The target, a lysine-2,3-aminomutase C-terminal domain-containing protein from Spirochaetia: MLKKHKSAPIYLFTQFNHPREITKESTAAIACFVDAGIPAMNQTVLLKGINDSVDTLVQLMQQLVSIRVKPYYLFQGDLVGGTSHFRVPLERGLELEQALRQQLSGLAMPVYAVDLPEGGGKVPLGRTYLEGRDESGAWIFRTADGDKRTYVDP

The starting binder, a 126-residue nanobody: EVQLVESGGGLVQPGGSLRLSCAASGRTFSKRGMAWFRQAPGQEREFVAGISSNGRNTLYADSVRGRFTNSRDNSKNTLYLQMNSLRAEDTAVYYCAALPAGIFMVSVLQPGYAYWGQGTLVTVSS

Co-folded model of the target and the binder:
């Protein structure tokens, strides 16, 4: 049936913002799609007072992977619009992203991003771990734990 | 849980138009991809049209593309199917179907739909 109507790959997109939105019904529906060869991907919106904690986001991302849904985006809320009541400060979102990266596998880690106004597009967010070069040309990194490391080019 | 109730079916001449409605209960309508399916006598139920939770993405069976328009009004918890240029082969019971909350894209895959209405009969006949 699905291949009969397909002119391009079909992907299943979900928006689960909290672990309790993943129910028996949604799990069963997702299994039907994934078993039929339709990949599933999830978008989460960062929402103050709902999912703005490390424990909640870790649980969510791990549960998504367990039901074969790839965490895709974690969105910072819009800069403009009627949902400002739920917006998490950007500095807090950056702290959450860093903590998630320390605790999640690469498969479970979403891309933290913001949709910039006036057609600026979706821009990845995250703290920079690359700080520059020393005088010898070695790259300087600051790990998530704050430790300095160097990387020498070939 | 969500309850779905279709309305707007009836008898119409070939070339005519009908607008079907599907009223949904509860507070999760805006979080669900929705679809219309139909079943003619002696036939398997078939996909007609799907629409994403925010209404921006639609998918149509080849047999209805260009003639039917699927839309939704999330403020009224209502899904619509505008059927134009109706043909005898469009005669069927039309069903409204909903994906579980949180699945917002359309799908032609019938087993993934968790909730179904009781259907509304559309008859296209001279």
């Amino acid at each position: 049936m699905l291949k009969k109507h397909k002119s391009a790959p079909i992907y299943l997109f979900t928006q689960f913002n909290h672990p309790r939105e993943i129910t028996k019904e949604s799990t069963a529906a997702i299994a039907c799609f994934v078993d039929a060869g339709i990949p599933a991907m999830n978008q989460t919106v960062l929402l103050k007072g709902i999912n703005d904690s490390v424990d909640t986001l870790v649980q969510l991302m791990q549960q998504l992977v367990s039901i074969r849904v790839k965490p895709y985006y974690l969105f910072q809320g819009d800069l403009v619009g009627g949902t400002s009541h739920f917006r998490v400060p950007l500095e807090r979102g950056l702290e959450l992203e860093q903590a998630l990266r320390q605790q999640l596998s690469g498969l479970a880690m979403p891309v933290y991003a913001v949709d910039l106004p006036e057609g600026g597009g979706k821009v990845p967010l995250g703290r920079t771990y690359l700080e520059g070069r020393d005088e010898s040309g070695a790259w300087i990194f600051r790990t998530a734990d704050g430790d300095k490391r160097t990387y020498v080019d070939p | 849980e969500v309850q779905l109730v279709e309305s707007g079916g009836g008898l119409v001449q070939p070339g005519g138009s009908l607008r079907l409605s599907c009223a949904a209960s509860g507070r999760t309508f805006s979080k669900r991809g929705m679809a219309w399916f139909r079943q003619a006598p002696g036939q398997e139920r078939e996909f007609v049209a799907g629409i994403s939770s925010n209404g921006r993405n639609t998918l149509y069976a080849d047999s209805v593309r260009g003639r039917f328009t699927n839309s939704r009004d999330n403020s009224k918890n209502t899904l619509y199917l505008q059927m134009n240029s109706l043909r005898a082969e469009d005669t069927a019971v039309y069903y409204c179907a909903a994906l579980p909350a949180g699945i917002f894209m359309v799908s032609v895959l019938q087993p993934g739909y968790a909730y179904w209405g009781q259907g509304t009969l559309v008859t296209v006949s001279s």

The site combined a strand running from target L12 to Q15, a helical surface carrying E25, S26, A29, I30, C32 and F33, and a loop around S7, A8 and P9. Residues are numbered sequentially along each chain, with no antibody numbering scheme.

The nanobody initially engaged this site almost entirely through CDR3. Its G102 and F104 made backbone hydrogen bonds to target Q15 and F13, respectively, while I103 rested against target L12 and I30. Binder P100 lay on the helix, and L99, S107 and L109 gathered around target F33.

Every structure and binding effect described here was computed, not measured. Each variant was made from, and compared with, the baseline, meaning the best design up to that point.

## L99R

The CDR3 swap L99R was predicted to bind far more weakly. Leucine had rested against target F33, whereas the arginine variant could not be placed reliably on the target. A long, charged side chain was probably a poor substitute in this greasy contact, and L99 stayed.

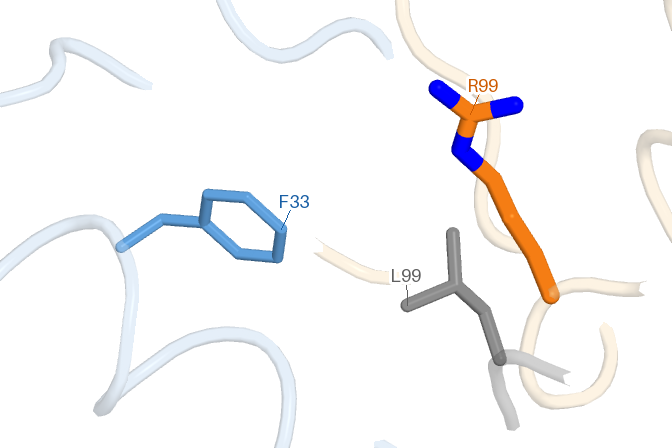
L99R beside target F33, with the old side chain in gray, the new one in orange and the target in blue. Here and below, any dashes link polar atoms that lie close in one sampled model; the text goes by what most predictions agree on, which may be fewer bonds.

## S107E + V108I

Swapping two CDR3 neighbors, S107E + V108I, was expected to hurt. Binder S107 had touched target F33, V108 had no consistent partner, and the variant's position was uncertain. A carboxylate beside an aromatic ring may have been unwelcome, but the effects of the swaps could not be separated. Neither was kept.

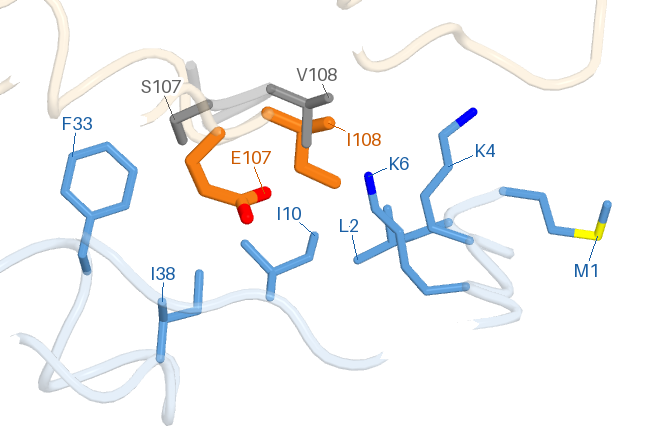
S107E + V108I, with target residues including K6, I10, F33 and I38.

## F104Y + G112Q

F104Y + G112Q, both in CDR3, gave what was expected to be a much weaker binder. F104 had lain across target F13, T14, Q15 and Q43, while G112 only grazed A29 and F33 on the helix. No dependable model of the complex emerged. Either the added hydroxyl or the new glutamine side chain could have caused crowding, and the baseline stood.

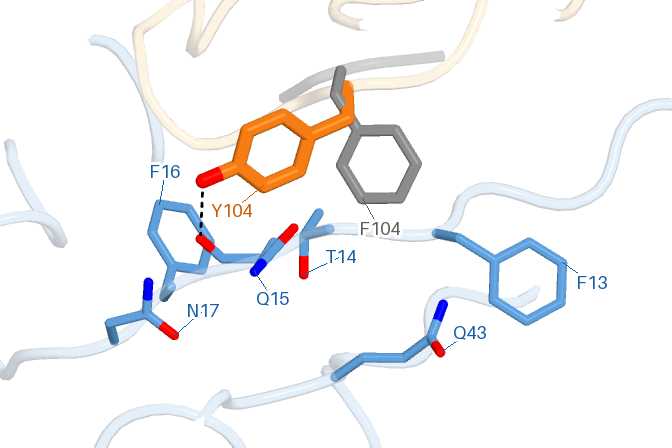
F104Y, shown with the target stretch from F13 to N17 and with Q43.

## M105T + V108P

With M105T + V108P in CDR3, the nanobody was predicted to bind far more tightly. Methionine had simply leaned on target F13. Threonine touched both L12 and F13 and added a hydrogen bond to the backbone of target Y11. Proline at 108 reached target I10, where valine had made no lasting contact.

Threonine favors an extended backbone and carries a hydroxyl, both useful along a strand, while proline may have steadied the loop. Either or both could explain the gain. The pair became the new baseline.

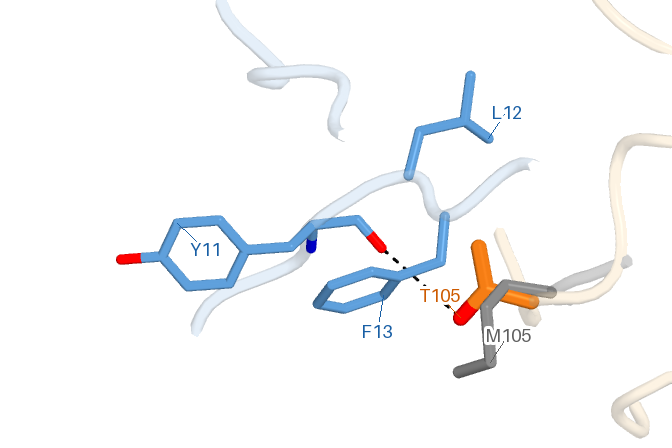
M105T next to target Y11, L12 and F13.

## I103V + P108S

I103V + P108S was expected to hurt badly. In this baseline, binder I103 touched target L12 and T14, and valine kept those partners. Serine at 108, however, gave up proline's contact with target I10 and only brushed K6. A looser loop could explain the result, as could thinner packing from the smaller valine. Both swaps were dropped.

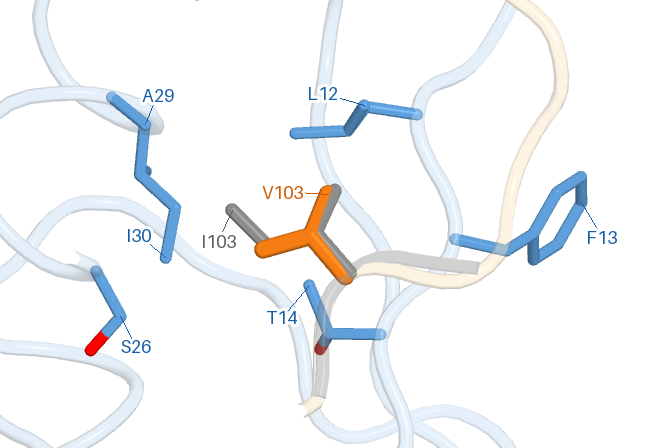
I103V among target L12, F13, T14, S26, A29 and I30.

## G102L

The single CDR3 swap G102L was predicted to weaken binding sharply. Glycine had made a backbone hydrogen bond with target Q15, and with leucine there was no convincing bound arrangement. Glycine takes little room and adopts backbone angles that other residues find costly, so this close approach to the strand may have depended on either property. G102 remained.

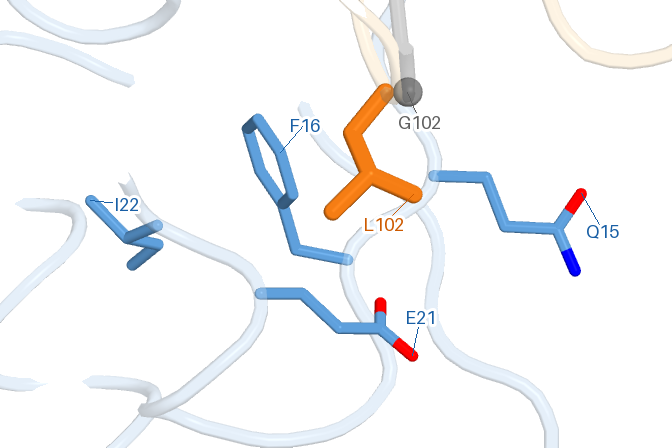
G102L, with the variant laid onto the earlier design's pose near target Q15, F16, E21 and I22.

## L59W + P111E

Combining L59W in CDR2 with P111E in CDR3 was expected to produce a stronger binder. The swapped residues themselves offered little explanation: position 59 had no regular target contact before or after, and position 111 still just skimmed target C32.

The differences lay elsewhere. Binder T105 gained a hydrogen bond to the backbone of target F13 while losing touch with L12, and binder A114 and Y115 settled against target E25. The benefit may therefore have come from a subtle reseating of CDR3. Both swaps joined the baseline.

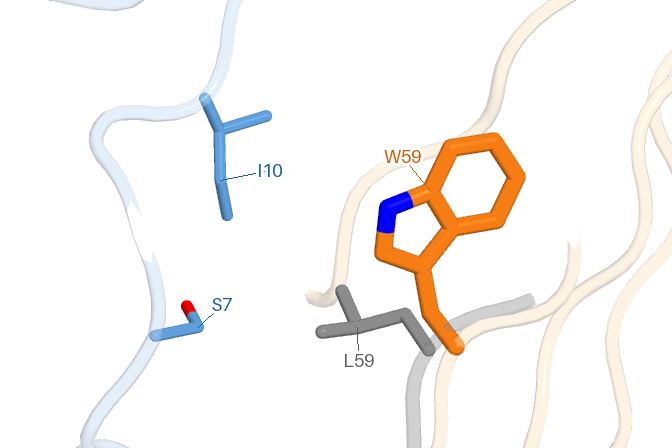
L59W, shown with target S7 and I10.

## F104I

F104I, on its own, was predicted to bind more tightly. Isoleucine preserved the backbone hydrogen bond to target F13 and the packing on F13, T14 and Q15, giving up only Q43. An aromatic ring was apparently unnecessary here. Like threonine, isoleucine branches at its beta carbon and favors strand geometry, which may have suited pairing with the target's backbone.

The swap was carried forward. In this new baseline, binder W59 also touched target A8 and P9.

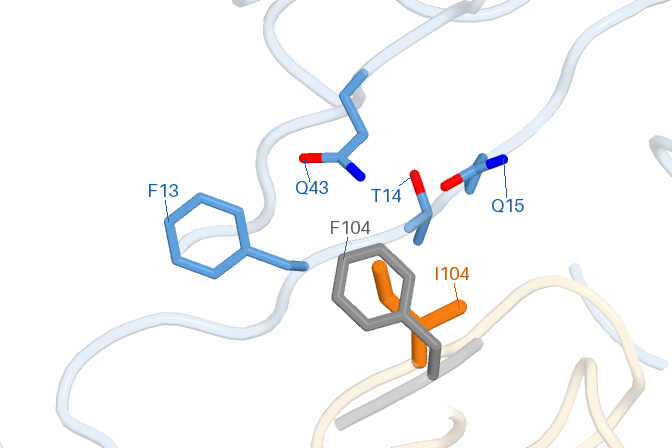
F104I against target F13, T14, Q15 and Q43.

## I103M + T105P

A much weaker binder was expected from I103M + T105P. Binder I103 had nestled against target L12 and I30, and T105 had been hydrogen bonded to the backbone of target F13. The variant had no trustworthy placement. Proline lacks both a backbone NH and threonine's hydroxyl, making it a plausible cause, although the flexible methionine may have contributed. The baseline was unchanged.

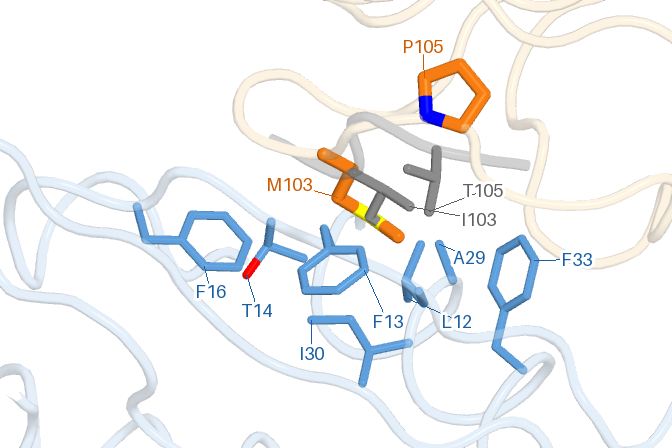
I103M + T105P, with target residues including L12, F13, T14 and I30.

## I103F + Y115P

The CDR3 pair I103F + Y115P was predicted to bind more weakly. Phenylalanine kept isoleucine's partners, target L12 and I30, and also reached T14, S26, A29 and F33. Meanwhile, proline lost tyrosine's hydrogen bond and packing with target E25, and binder A114 came away from E25 too.

Touching more of the target was not enough. The ring may have overfilled the space between strand and helix, or proline may have distorted the base of the loop. Neither swap was retained.

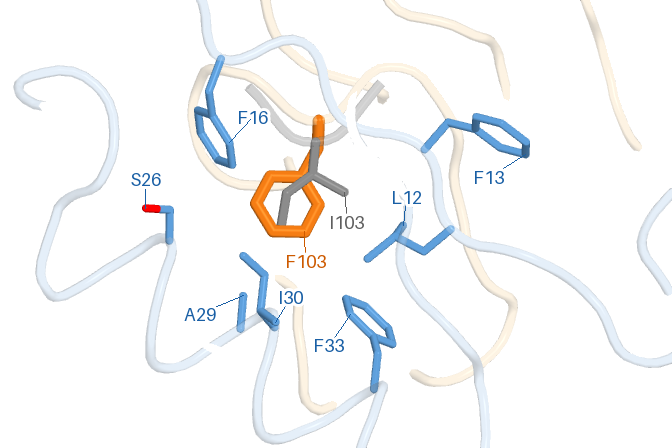
I103F among target L12, F13, F16, S26, A29, I30 and F33.

## L109E + G112V

L109E + G112V was expected to hurt considerably. Binder residue 109 left target F33 for L2, while valine pressed against target L2, C32 and F33 where glycine had hardly touched the helix. The nanobody shifted, gaining a salt bridge from its K31 to target E21 but losing the contacts of W59 with A8 and P9 and of L99 with F33.

Replacing a hydrophobic contact with a charge and adding bulk beside the helix could each have unseated the loop. The pair was discarded.

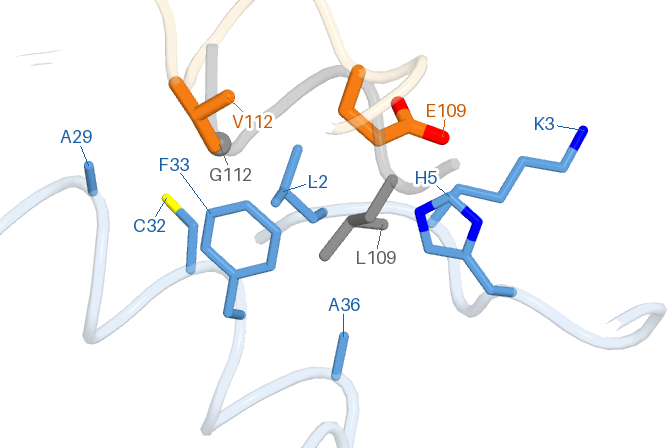
L109E + G112V, with target residues including L2, C32, F33 and A36.

## G102L + E111I

Binding was predicted to be far weaker with G102L + E111I. The baseline's G102 had bonded to the backbone of target Q15, and E111 had only a glancing contact with C32. The variant could not be positioned with confidence. G102L had already done similar damage alone, so it was the likelier cause, and little could be learned about E111I. The baseline held.

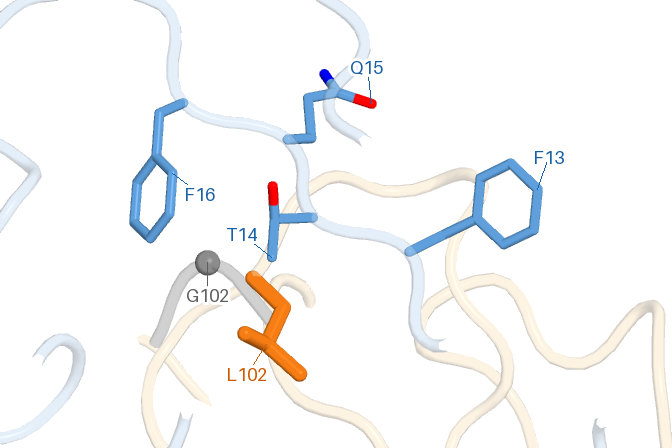
G102L, with the variant laid onto the earlier design's pose beside target F13, T14, Q15 and F16.

## P100A

P100A in CDR3 was expected to leave binding about the same. Alanine still touched target E25 and S26 but no longer reached A29, and binder R32 formed a salt bridge with E25. Either proline's extra contact mattered little or the new charge pair offset its loss. With no clear gain, P100 stayed.

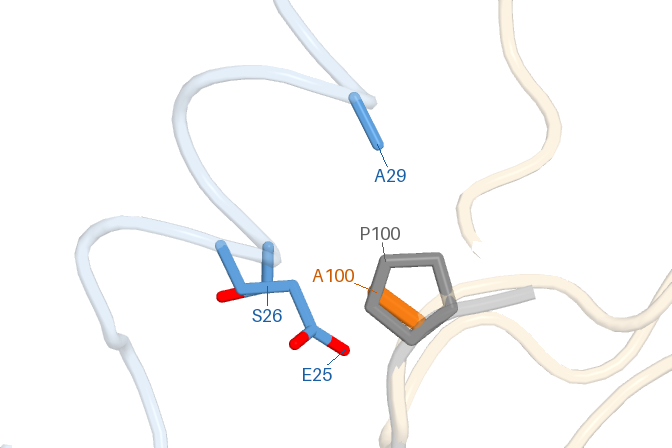
P100A beside target E25, S26 and A29.

## G112Y

G112Y alone was expected to make a far weaker binder. Where glycine had skimmed the helix, tyrosine lay against target L2, C32 and F33. Binder L109 picked up target L2, and K31 formed a salt bridge with target E21, but W59 lost A8 and P9 and L99 lost F33.

Much the same rearrangement had followed L109E + G112V. Seeing it with a single swap suggested that a side chain at 112 pushed the nanobody out of its preferred seat, which would also fit the earlier result with glutamine. Glycine was kept.

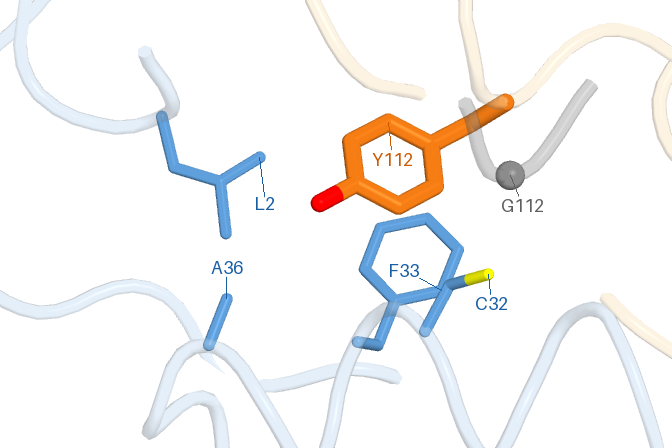
G112Y next to target L2, C32, F33 and A36.

## Y115Q

Y115Q was predicted to bind about as tightly as the baseline. Tyrosine's hydrogen bond and packing with target E25 disappeared, and glutamine found no regular partner. That interaction thus seemed dispensable, so its loss alone was unlikely to explain the result for I103F + Y115P. The baseline kept Y115.

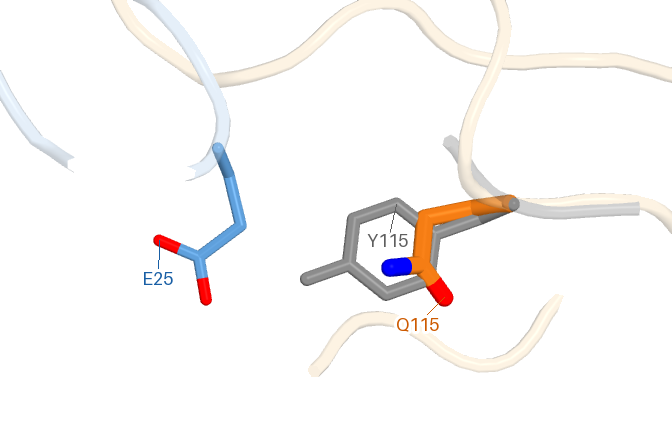
Y115Q, shown with target E25.

## L99F + G102E

Together, L99F + G102E were expected to hurt a great deal. Phenylalanine maintained the contact with target F33 and added L12. Glutamate kept the backbone bond to target Q15, but its side chain lay against Q15, F16 and E21, bringing like charges together. Elsewhere, binder T105 lost a hydrogen bond to the backbone of F13 while regaining L12, and W59 lost A8.

Crowding and repulsion at 102 were plausible causes, though the larger residue at 99 could have shared the blame. Both swaps were left behind.

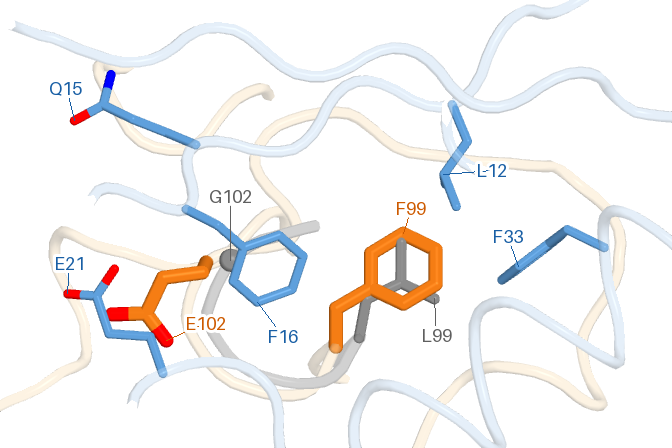
L99F + G102E, with target L12, Q15, F16, E21 and F33.

## G102V + I104L

G102V + I104L was predicted to bind much more weakly. Each position kept its backbone hydrogen bond. Valine pressed on target Q15, F16 and E21, leucine lost isoleucine's packing on F13, and binder W59 slipped off A8.

The weaker grip on F13 may have mattered. Still, every replacement for G102, charged or hydrophobic, had come with a large predicted loss, pointing to a need for glycine's size or flexibility. Neither swap was adopted.

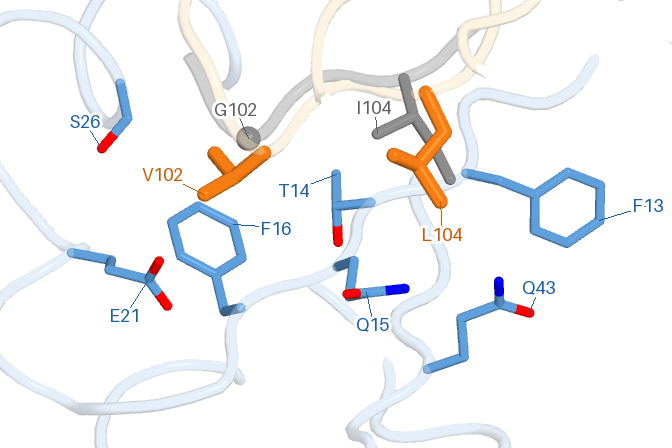
G102V + I104L, with target residues including F13, T14, Q15, F16 and E21.

## The final design

The best design carried L59W + F104I + M105T + V108P + P111E. It was predicted to bind far more tightly than the starting nanobody, with a confidently modelled interface.

Its sequence: EVQLVESGGGLVQPGGSLRLSCAASGRTFSKRGMAWFRQAPGQEREFVAGISSNGRNTWYADSVRGRFTNSRDNSKNTLYLQMNSLRAEDTAVYYCAALPAGIITVSPLQEGYAYWGQGTLVTVSS

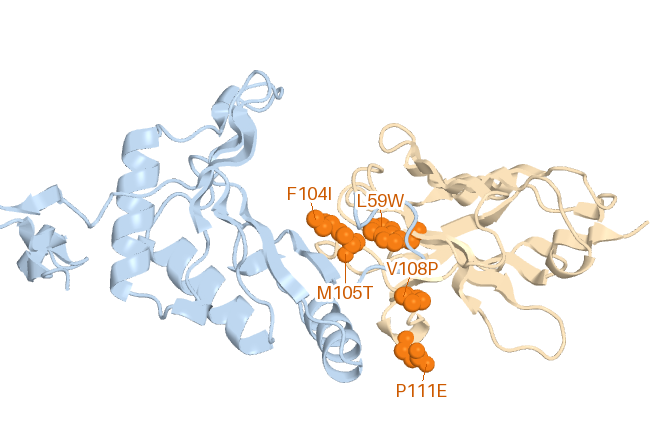
The final complex, with the target in pale blue, the binder in pale orange and the side chains that differ from the start as orange spheres.

## What this target wants

Above all, the predictions favored a CDR3 that paired with the target strand, through backbone hydrogen bonds from binder G102 to Q15 and from I104 and T105 to F13. That meant glycine at 102, followed by beta-branched residues: isoleucine at 103 against target L12 and I30, isoleucine at 104 along the strand, and threonine at 105 with its hydroxyl near the target backbone. Among these, the preferences at 102 and 104 had the support of single swaps.

At target F33, the models favored the leucines at 99 and 109, a small serine at 107 and glycine nearby at 112. Binder W59, R65, V106 and P108 covered the target's S7 to P9 loop, although their individual contributions were not isolated. Positions 100 and 115, near target E25, were more forgiving and accepted alanine and glutamine, respectively.

The predictions argued against side chains at 102 or 112 and arginine at 99. Less directly, they also disfavored acidic residues facing F33 and proline within the strand-pairing segment. Extra contacts or a new salt bridge did not help predicted binding when they came at the expense of the loop's existing fit along the strand and around F33.